Fitting an antibody to a polyketide cyclase

The surface this antibody covers, on a polyketide cyclase from Streptomycetaceae, has two parts. One is a greasy, leucine-rich helical stretch with a phenylalanine just ahead of it, met mostly by the heavy chain. The other, met mostly by the light chain, is a set of strands and loops where arginines, threonine and serine sit among hydrophobic residues.

The target sequence is: MQWKTRIGVAASPDALWKVVAEVERWPEFIATMRRVEPLDDRELGPGSLVLIAQPRMPVLRWRITEWTPGRSFTWQSTSAGVTTTATHAVAPADGGSALTLGVGQTGFLAPLVGLLTGRQTRRYVEIEAMSTKSRAEESA

The starting antibody variable domains are: VH: EVQLLESGGGLVQPGGSLRLSCAASGFSIRTNLMNWVRQAPGKGLEWVSSIVSLLDKTYYADSVKGRFTISRDNSKNTLYLQMNSLRAEDTAVYYCAGLLVLQNYYVWGQGTTVTVSS VL: DIQMTQSPSSLSASVGDRVTITCRSSQRNNAPSNWYQQKPGKAPKLLIFVTVLLKSGVPSRFRGSGSETDFTLTISGLQPEDSATYYCQQQHDSEMTFGGGTKVEIK

Backbone model:
Amino acid sequence: MQWKTRIGVAASPDALWKVVAEVERWPEFIATMRRVEPLDDRELGPGSLVLIAQPRMPVLRWRITEWTPGRSFTWQSTSAGVTTTATHAVAPADGGSALTLGVGQTGFLAPLVGLLTGRQTRRYVEIEAMSTKSRAEESA
Amino acid sequence: EVQLLESGGGLVQPGGSLRLSCAASGFSIRTNLMNWVRQAPGKGLEWVSSIVSLLDKTYYADSVKGRFTISRDNSKNTLYLQMNSLRAEDTAVYYCAGLLVLQNYYVWGQGTTVTVSS
Amino acid sequence: DIQMTQSPSSLSASVGDRVTITCRSSQRNNAPSNWYQQKPGKAPKLLIFVTVLLKSGVPSRFRGSGSETDFTLTISGLQPEDSATYYCQQQHDSEMTFGGGTKVEIK
């Protein structure tokens, strides 16, 4: 399974990045994020672990695999024979900035998990994108 | 309310056959990863076989490949292990275990004992 | 083959002690570890899943931690009923992989 969404945001790339990068604040404005808890007592960067709970989804432990301040970050979660990769990218665009969110699943159970959760995962990514846009635009 | 119940264990001679059953309730075996795990007397836990019913995929440990067959009846929500050409080293308690993929944890049965002895 | 090396193989401790059990996966991966308690004649009982999550009904004195290849089960304030064998476990593709077990005895 692979899904990507891109939306325009009426805020500077720096303002958008600040909203994206403060992951432990996501539950304040993303309805599908019940809990976002860093498991290490340090600044986020490669190797950081984050626990995420979402409605009607397994609780997952995510590892940051790429962290480019002002631009993007990627994290992965491996469980149930599936590796899920989620990408978050910020770029300049007409009217301010663009947010690109992506999710992909690989592994021996990816076909099964994709059948069971694929529609819900896509909806949650769209909600994340719209909620992040709204939060960034409130600050602009 | 999620339960797994194994049955079909017993005493069998080397070279014999036995079929184990695992009845599931509270979840569907069709949409989860189902496993057989065994434990020889005084030993640790050893994975034996897995099935992903929806993907029609089966998997076996090298020690049982060609002798054991995992299967299921989705209408009865029941997992099976057909054990042929049994050996003394197959003597163990056999557990049924299901990975509930949406809950990300395993459910275990209470086990059924297989004794292979002359 | 992927292996999980669990240590120690046995330990003896007193009520109230802090006990630490470690498990190492032979392959660097992002897979979580599960932890089970097993008493003689009983099925394994899930204590910890997703490396850090406590299964419902499990006392809070049990704690899981770790990442990549190294995982730890800690029992803080050991109780008499904690006398058991403990196993770590990961899902590696289609296979469940178990540590060799740690027998915990009360002095």

Residues are numbered sequentially along each chain, without a standard antibody scheme. Nothing here has been measured; every structure and outcome is a computed prediction. Each mutant is built on and compared with the working design, the best version so far, which at first is the starting antibody.

What does heavy-chain Leu55Ser do in CDR-H2? The swap is predicted to be harmless. Leucine rests against target Pro111 and Leu112, whereas the small, polar serine finds no lasting partner. That hydrophobic contact seems dispensable, but removing it gains nothing, so leucine stays.

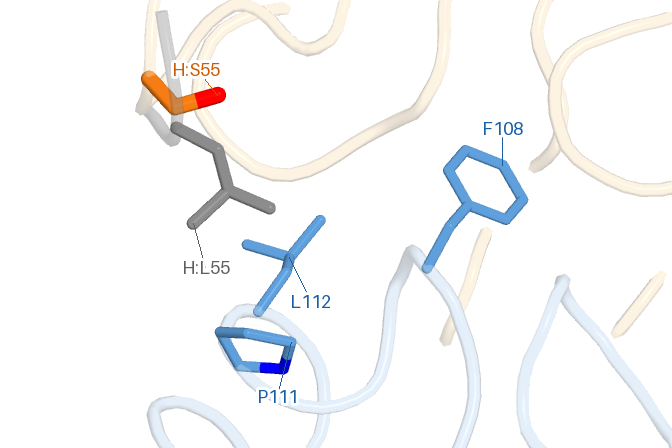
Heavy-chain Leu55Ser near target Phe108, Pro111 and Leu112, with the old side chain gray, the new one orange and target residues blue. Here and below, any dashes link polar atoms that lie close in one sampled model; only those that persist from model to model count as bonds in the text.

How about heavy-chain Leu99Arg/light-chain Leu53Met, in CDR-H3 and CDR-L2? This pair is predicted to be very harmful and is dropped. Arginine keeps leucine's contact with target Ala80 and adds a hydrogen bond to target Ser79, while methionine meets target Leu51 and Val59 as before. These contacts don't explain the loss. Confining a long, charged side chain at the interface may be costly, but neither swap is tested alone.

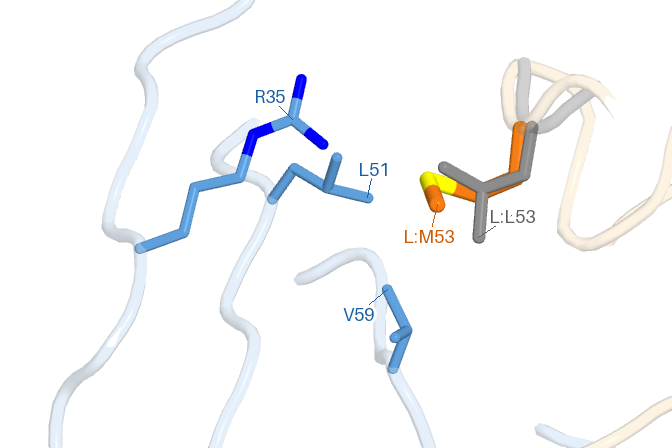
Light-chain Leu53Met beside target Arg35, Leu51 and Val59.

Does light-chain Ser94Ile, in CDR-L3, make a difference? It is predicted to be neutral. Serine touches target Phe108, and the larger isoleucine reaches target Leu109 too. Elsewhere, heavy-chain Val101 meets target Leu116, and light-chain Gln91 hydrogen-bonds to the backbone of target Gly81. The added contact brings no clear benefit, and the working design stands.

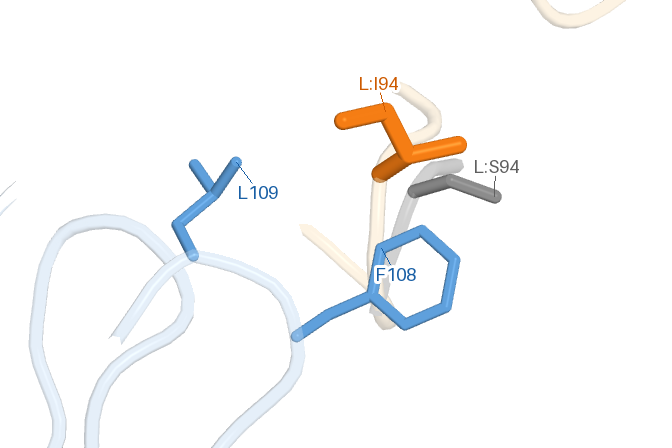
Light-chain Ser94Ile with target Phe108 and Leu109.

What happens with heavy-chain Leu54Tyr/Leu55Val in CDR-H2? The prediction is a harmless change, which is not kept. Tyrosine preserves the contact with target Leu112 and extends to Leu115 on the same helix, while the shorter valine lets go of target Pro111 and Leu112. The gain and loss could cancel, or both could matter little.

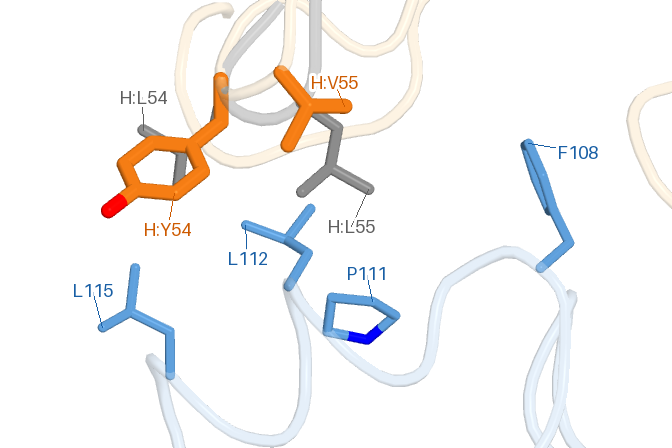
Heavy-chain Leu54Tyr/Leu55Val alongside target Phe108, Pro111, Leu112 and Leu115.

How does CDR-L2 take light-chain Val52Ile/Leu53Trp? These swaps are also predicted to be harmless. Isoleucine gives up valine's contact with target Leu39 and only grazes target Leu51 and Arg61. Tryptophan, for all its bulk, lies on the same target Leu51 and Val59 as leucine. Heavy-chain Val101 gains target Leu112 as heavy-chain Val52 loses target Leu109. With no net advantage, the pair is left behind.

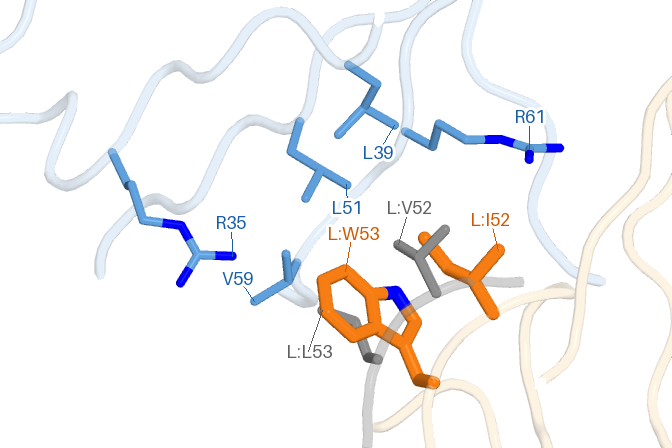
Light-chain Val52Ile/Leu53Trp among target Leu39, Leu51, Val59 and Arg61.

What comes of heavy-chain Thr31Ile/light-chain His92Phe, in CDR-H1 and CDR-L3? Together they are predicted to be helpful. Isoleucine sits against target Leu116, as threonine does. Histidine has no stable contact, but phenylalanine settles on target Thr78, and its backbone hydrogen-bonds with that of target Gly81. Nearby, light-chain Asn30 gains packing and a hydrogen bond with target Thr78, and light-chain Gln91 makes its own backbone bond with target Gly81, although heavy-chain Leu99 leaves target Ala80.

The hydrophobic ring may help seat the light chain, but the credit belongs to the pair. Both swaps enter the working design.

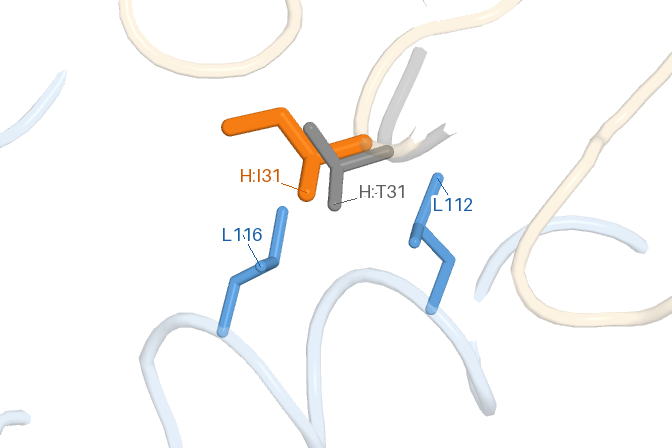
Heavy-chain Thr31Ile next to target Leu112 and Leu116.

Where does light-chain Asn30Asp/Ser94Gly, in CDR-L1 and CDR-L3, lead? The mutant is predicted to be harmful and is set aside. Asparagine's hydrogen bonds to target Arg63 and Thr78 give way to an aspartate salt bridge with that arginine, with packing on the threonine retained. Meanwhile light-chain Glu68 loses its own bridge to target Arg63, so the charge pairing merely moves. Glycine scarcely reaches target Phe108, and light-chain Thr51 trades its hydrogen bond to target Arg61 for simple contact. Either swap could be responsible.

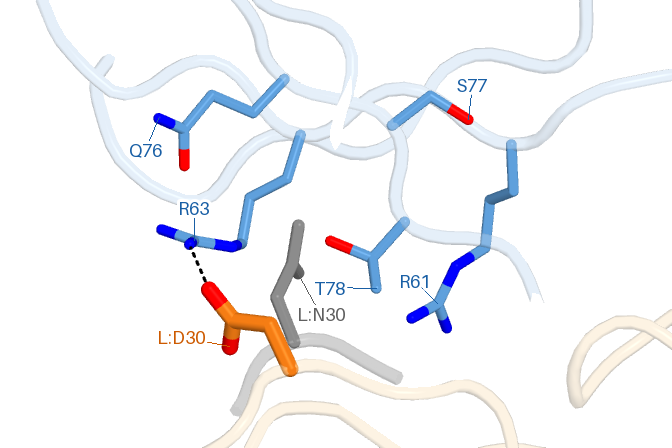
Light-chain Asn30Asp near target Arg61, Arg63 and Thr78.

And heavy-chain Val52Ile/light-chain Asn30Leu, in CDR-H2 and CDR-L1? The predicted effect is harmful, so neither is kept. Isoleucine adds target Phe108 to valine's contacts with target Leu109 and Leu112. Leucine leans on target Arg63 but cannot make asparagine's side-chain hydrogen bonds, and light-chain Phe92 loses its hold on target Thr78 and Gly81. That disturbance of a neighboring loop may outweigh the extra packing.

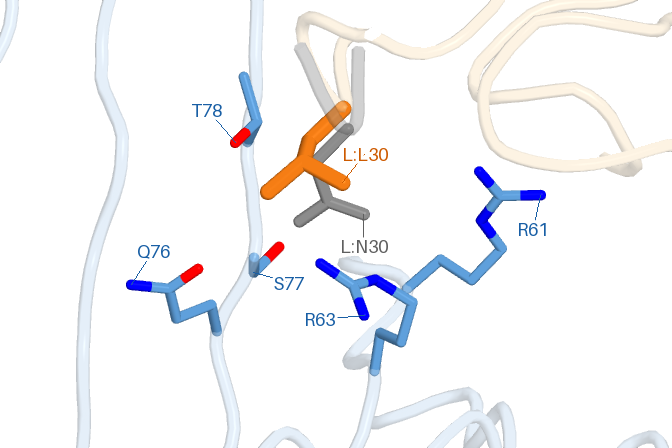
Light-chain Asn30Leu with target Arg61, Arg63 and Thr78.

What does the extra hydroxyl of light-chain Phe92Tyr do? It is predicted to be harmless. Tyrosine reproduces both the packing on target Thr78 and the backbone bond with target Gly81, suggesting that the shared ring is what counts. The working design keeps phenylalanine.

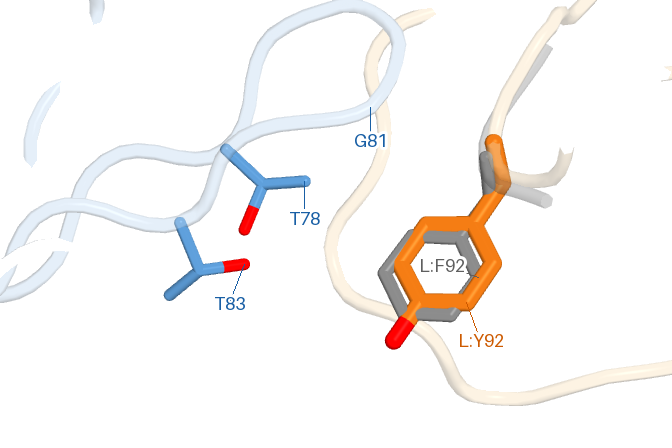
Light-chain Phe92Tyr beside target Thr78, Gly81 and Thr83.

What about light-chain Phe92Pro at the same spot? Proline is predicted to be harmful here and is not adopted. It loses target Thr78 and only brushes target Gly81. Light-chain Asn30 also loses its hydrogen bond to target Thr78, though heavy-chain Asn104 gains one to target Ser79. Proline has no aromatic ring, lacks a backbone NH and restricts the loop's shape, any of which might contribute.

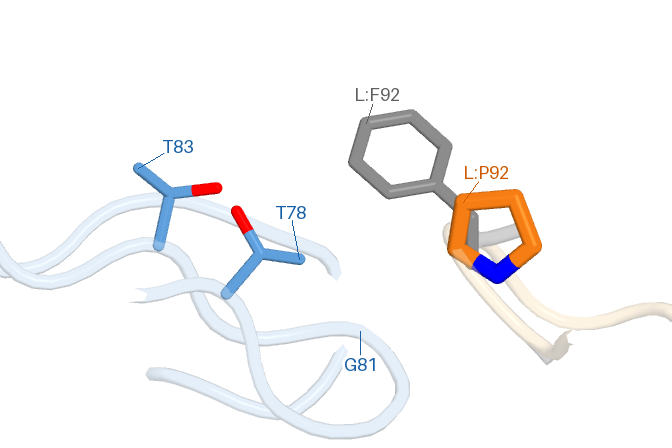
Light-chain Phe92Pro near target Thr78, Gly81 and Thr83.

How does heavy-chain Gln103Glu/light-chain Phe92His, in CDR-H3 and CDR-L3, fare? This combination is predicted to be harmful and is discarded. Glutamate loses glutamine's faint touch on target Pro58, and heavy-chain Asn104 leaves that proline too. The restored histidine again has no steady partner, and light-chain Asn30 comes off target Thr78. This fits a preference for phenylalanine over the more polar histidine, though the new negative charge may share the blame.

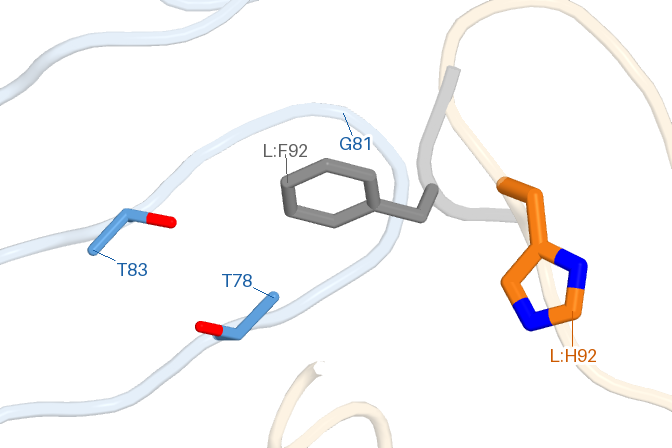
Light-chain Phe92His with target Thr78, Gly81 and Thr83.

What follows from light-chain Leu53Phe/Asp93Gly, in CDR-L2 and CDR-L3? The two are predicted to be harmful together, leaving the working design unchanged. Their own contacts offer no explanation: phenylalanine still lies on target Leu51 and Val59, and glycine, like aspartate, just skims target Phe108. Glycine may loosen its loop, or more distant changes may matter, since heavy-chain Val52 shifts from target Leu109 to target Phe108 and light-chain Thr51 loses its hydrogen bond to target Arg61.

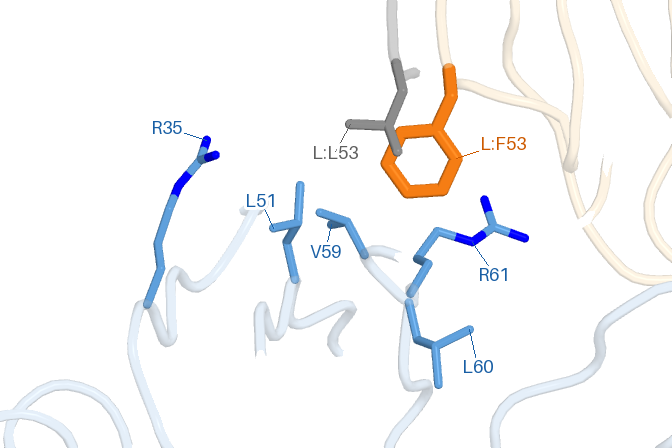
Light-chain Leu53Phe among target Leu51, Val59, Leu60 and Arg61.

What if light-chain Asn30Gly removes that CDR-L1 side chain altogether? The removal is predicted to be harmless, though it is not carried forward. The hydrogen bonds to target Arg63 and Thr78 vanish, leaving a slight touch on the threonine, and light-chain Thr51 no longer hydrogen-bonds to target Arg61. These bonds appear expendable, so their loss alone is unlikely to explain the earlier mutants with aspartate or leucine here.

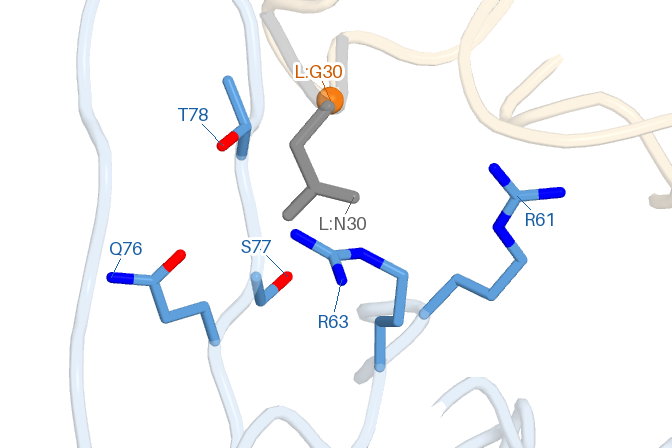
Light-chain Asn30Gly beside target Arg61, Arg63 and Thr78.

How does CDR-L3 respond to light-chain Ser94Pro? The predicted effect is neutral, and serine stays. Proline keeps the contact with target Phe108. Light-chain Phe92 loses its backbone bond with target Gly81, and some packing on target Thr78 and Ala80 goes too, without evident cost. That backbone bond may therefore matter less than the phenylalanine's ring.

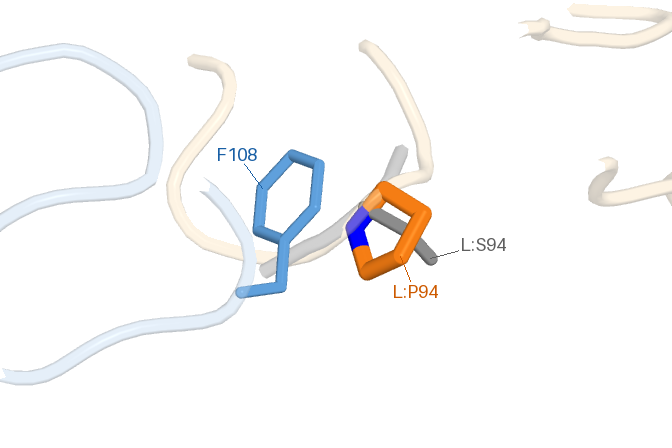
Light-chain Ser94Pro next to target Phe108.

What does light-chain Pro32Asp do in CDR-L1? This swap is predicted to be helpful and joins the working design. Proline hardly reaches target Arg61 and Thr78. Aspartate forms a salt bridge with target Arg61, pairs its backbone with that of target Thr78, and both touches and hydrogen-bonds to target Ser79. It probably suits the site twice over, offering a negative charge to the arginine and a backbone NH that proline lacks.

Around it, light-chain Ala31 meets target Thr78, heavy-chain Leu99 returns to target Ala80, and heavy-chain Asn104 hydrogen-bonds to target Ser79. Light-chain Asn30 and Thr51 give up their hydrogen bonds to target Thr78 and Arg61, respectively.

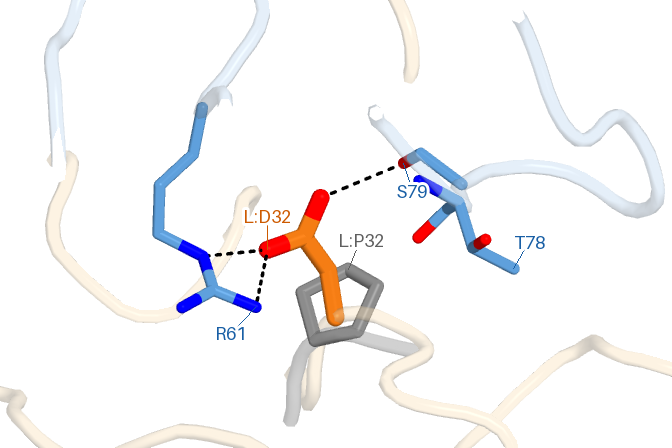
Light-chain Pro32Asp with target Arg61, Thr78 and Ser79.

Does heavy-chain Ile31Tyr change anything in CDR-H1? It is predicted to be harmless. Tyrosine rests on target Leu116 just as isoleucine does, and the ring finds no new partner, so isoleucine remains.

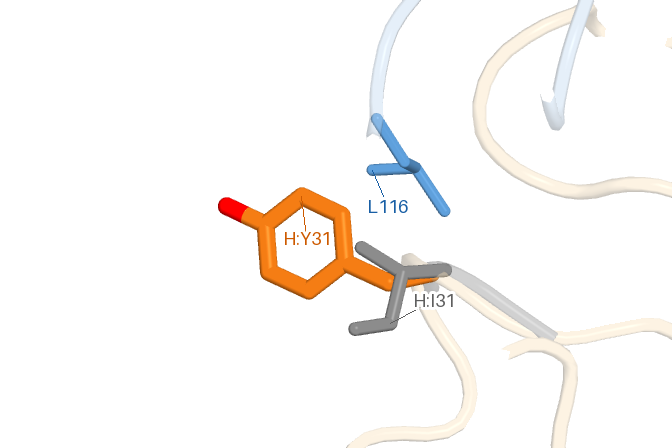
Heavy-chain Ile31Tyr beside target Leu116.

The best design overall carries heavy-chain Thr31Ile and light-chain Pro32Asp/His92Phe. It is predicted to be far better than the starting antibody, and its interface is modelled with confidence.

Its sequence is: VH: EVQLLESGGGLVQPGGSLRLSCAASGFSIRINLMNWVRQAPGKGLEWVSSIVSLLDKTYYADSVKGRFTISRDNSKNTLYLQMNSLRAEDTAVYYCAGLLVLQNYYVWGQGTTVTVSS VL: DIQMTQSPSSLSASVGDRVTITCRSSQRNNADSNWYQQKPGKAPKLLIFVTVLLKSGVPSRFRGSGSETDFTLTISGLQPEDSATYYCQQQFDSEMTFGGGTKVEIK

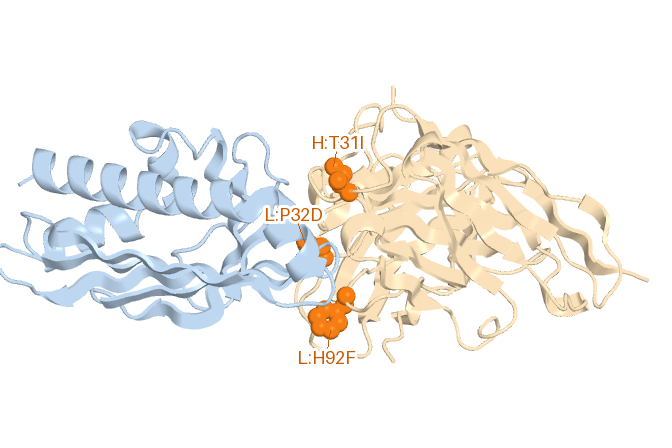
The whole final complex, with the target pale blue, the antibody pale orange and the side chains that differ from the start as orange spheres.

On the target's helical side, the predictions favor a design with hydrophobic cover: heavy-chain Ile31, Leu33, Val52, Leu54 and Tyr59 over target Phe108, Leu109, Leu112 and Leu116. Extra bulk there brings no clear gain, and heavy-chain position 55 tolerates serine. Light-chain Leu53 gives similar cover to target Leu51 and Val59.

The sharper preferences lie around target Arg61 and the stretch from target Thr78 to Gly81. The best-supported choice is aspartate at light-chain position 32, where both charge and backbone find partners. Next comes phenylalanine or tyrosine at light-chain position 92, against target Thr78. Light-chain position 30 can do without its side chain, and light-chain position 94 accepts serine, isoleucine or proline.

The predictions argue against proline at light-chain positions 32 and 92. More tentatively, because the evidence comes from paired swaps, they disfavor new charges at heavy-chain positions 99 and 103 and, in the light chain, histidine at 92, glycine at 93 or 94, and aspartate or leucine at 30.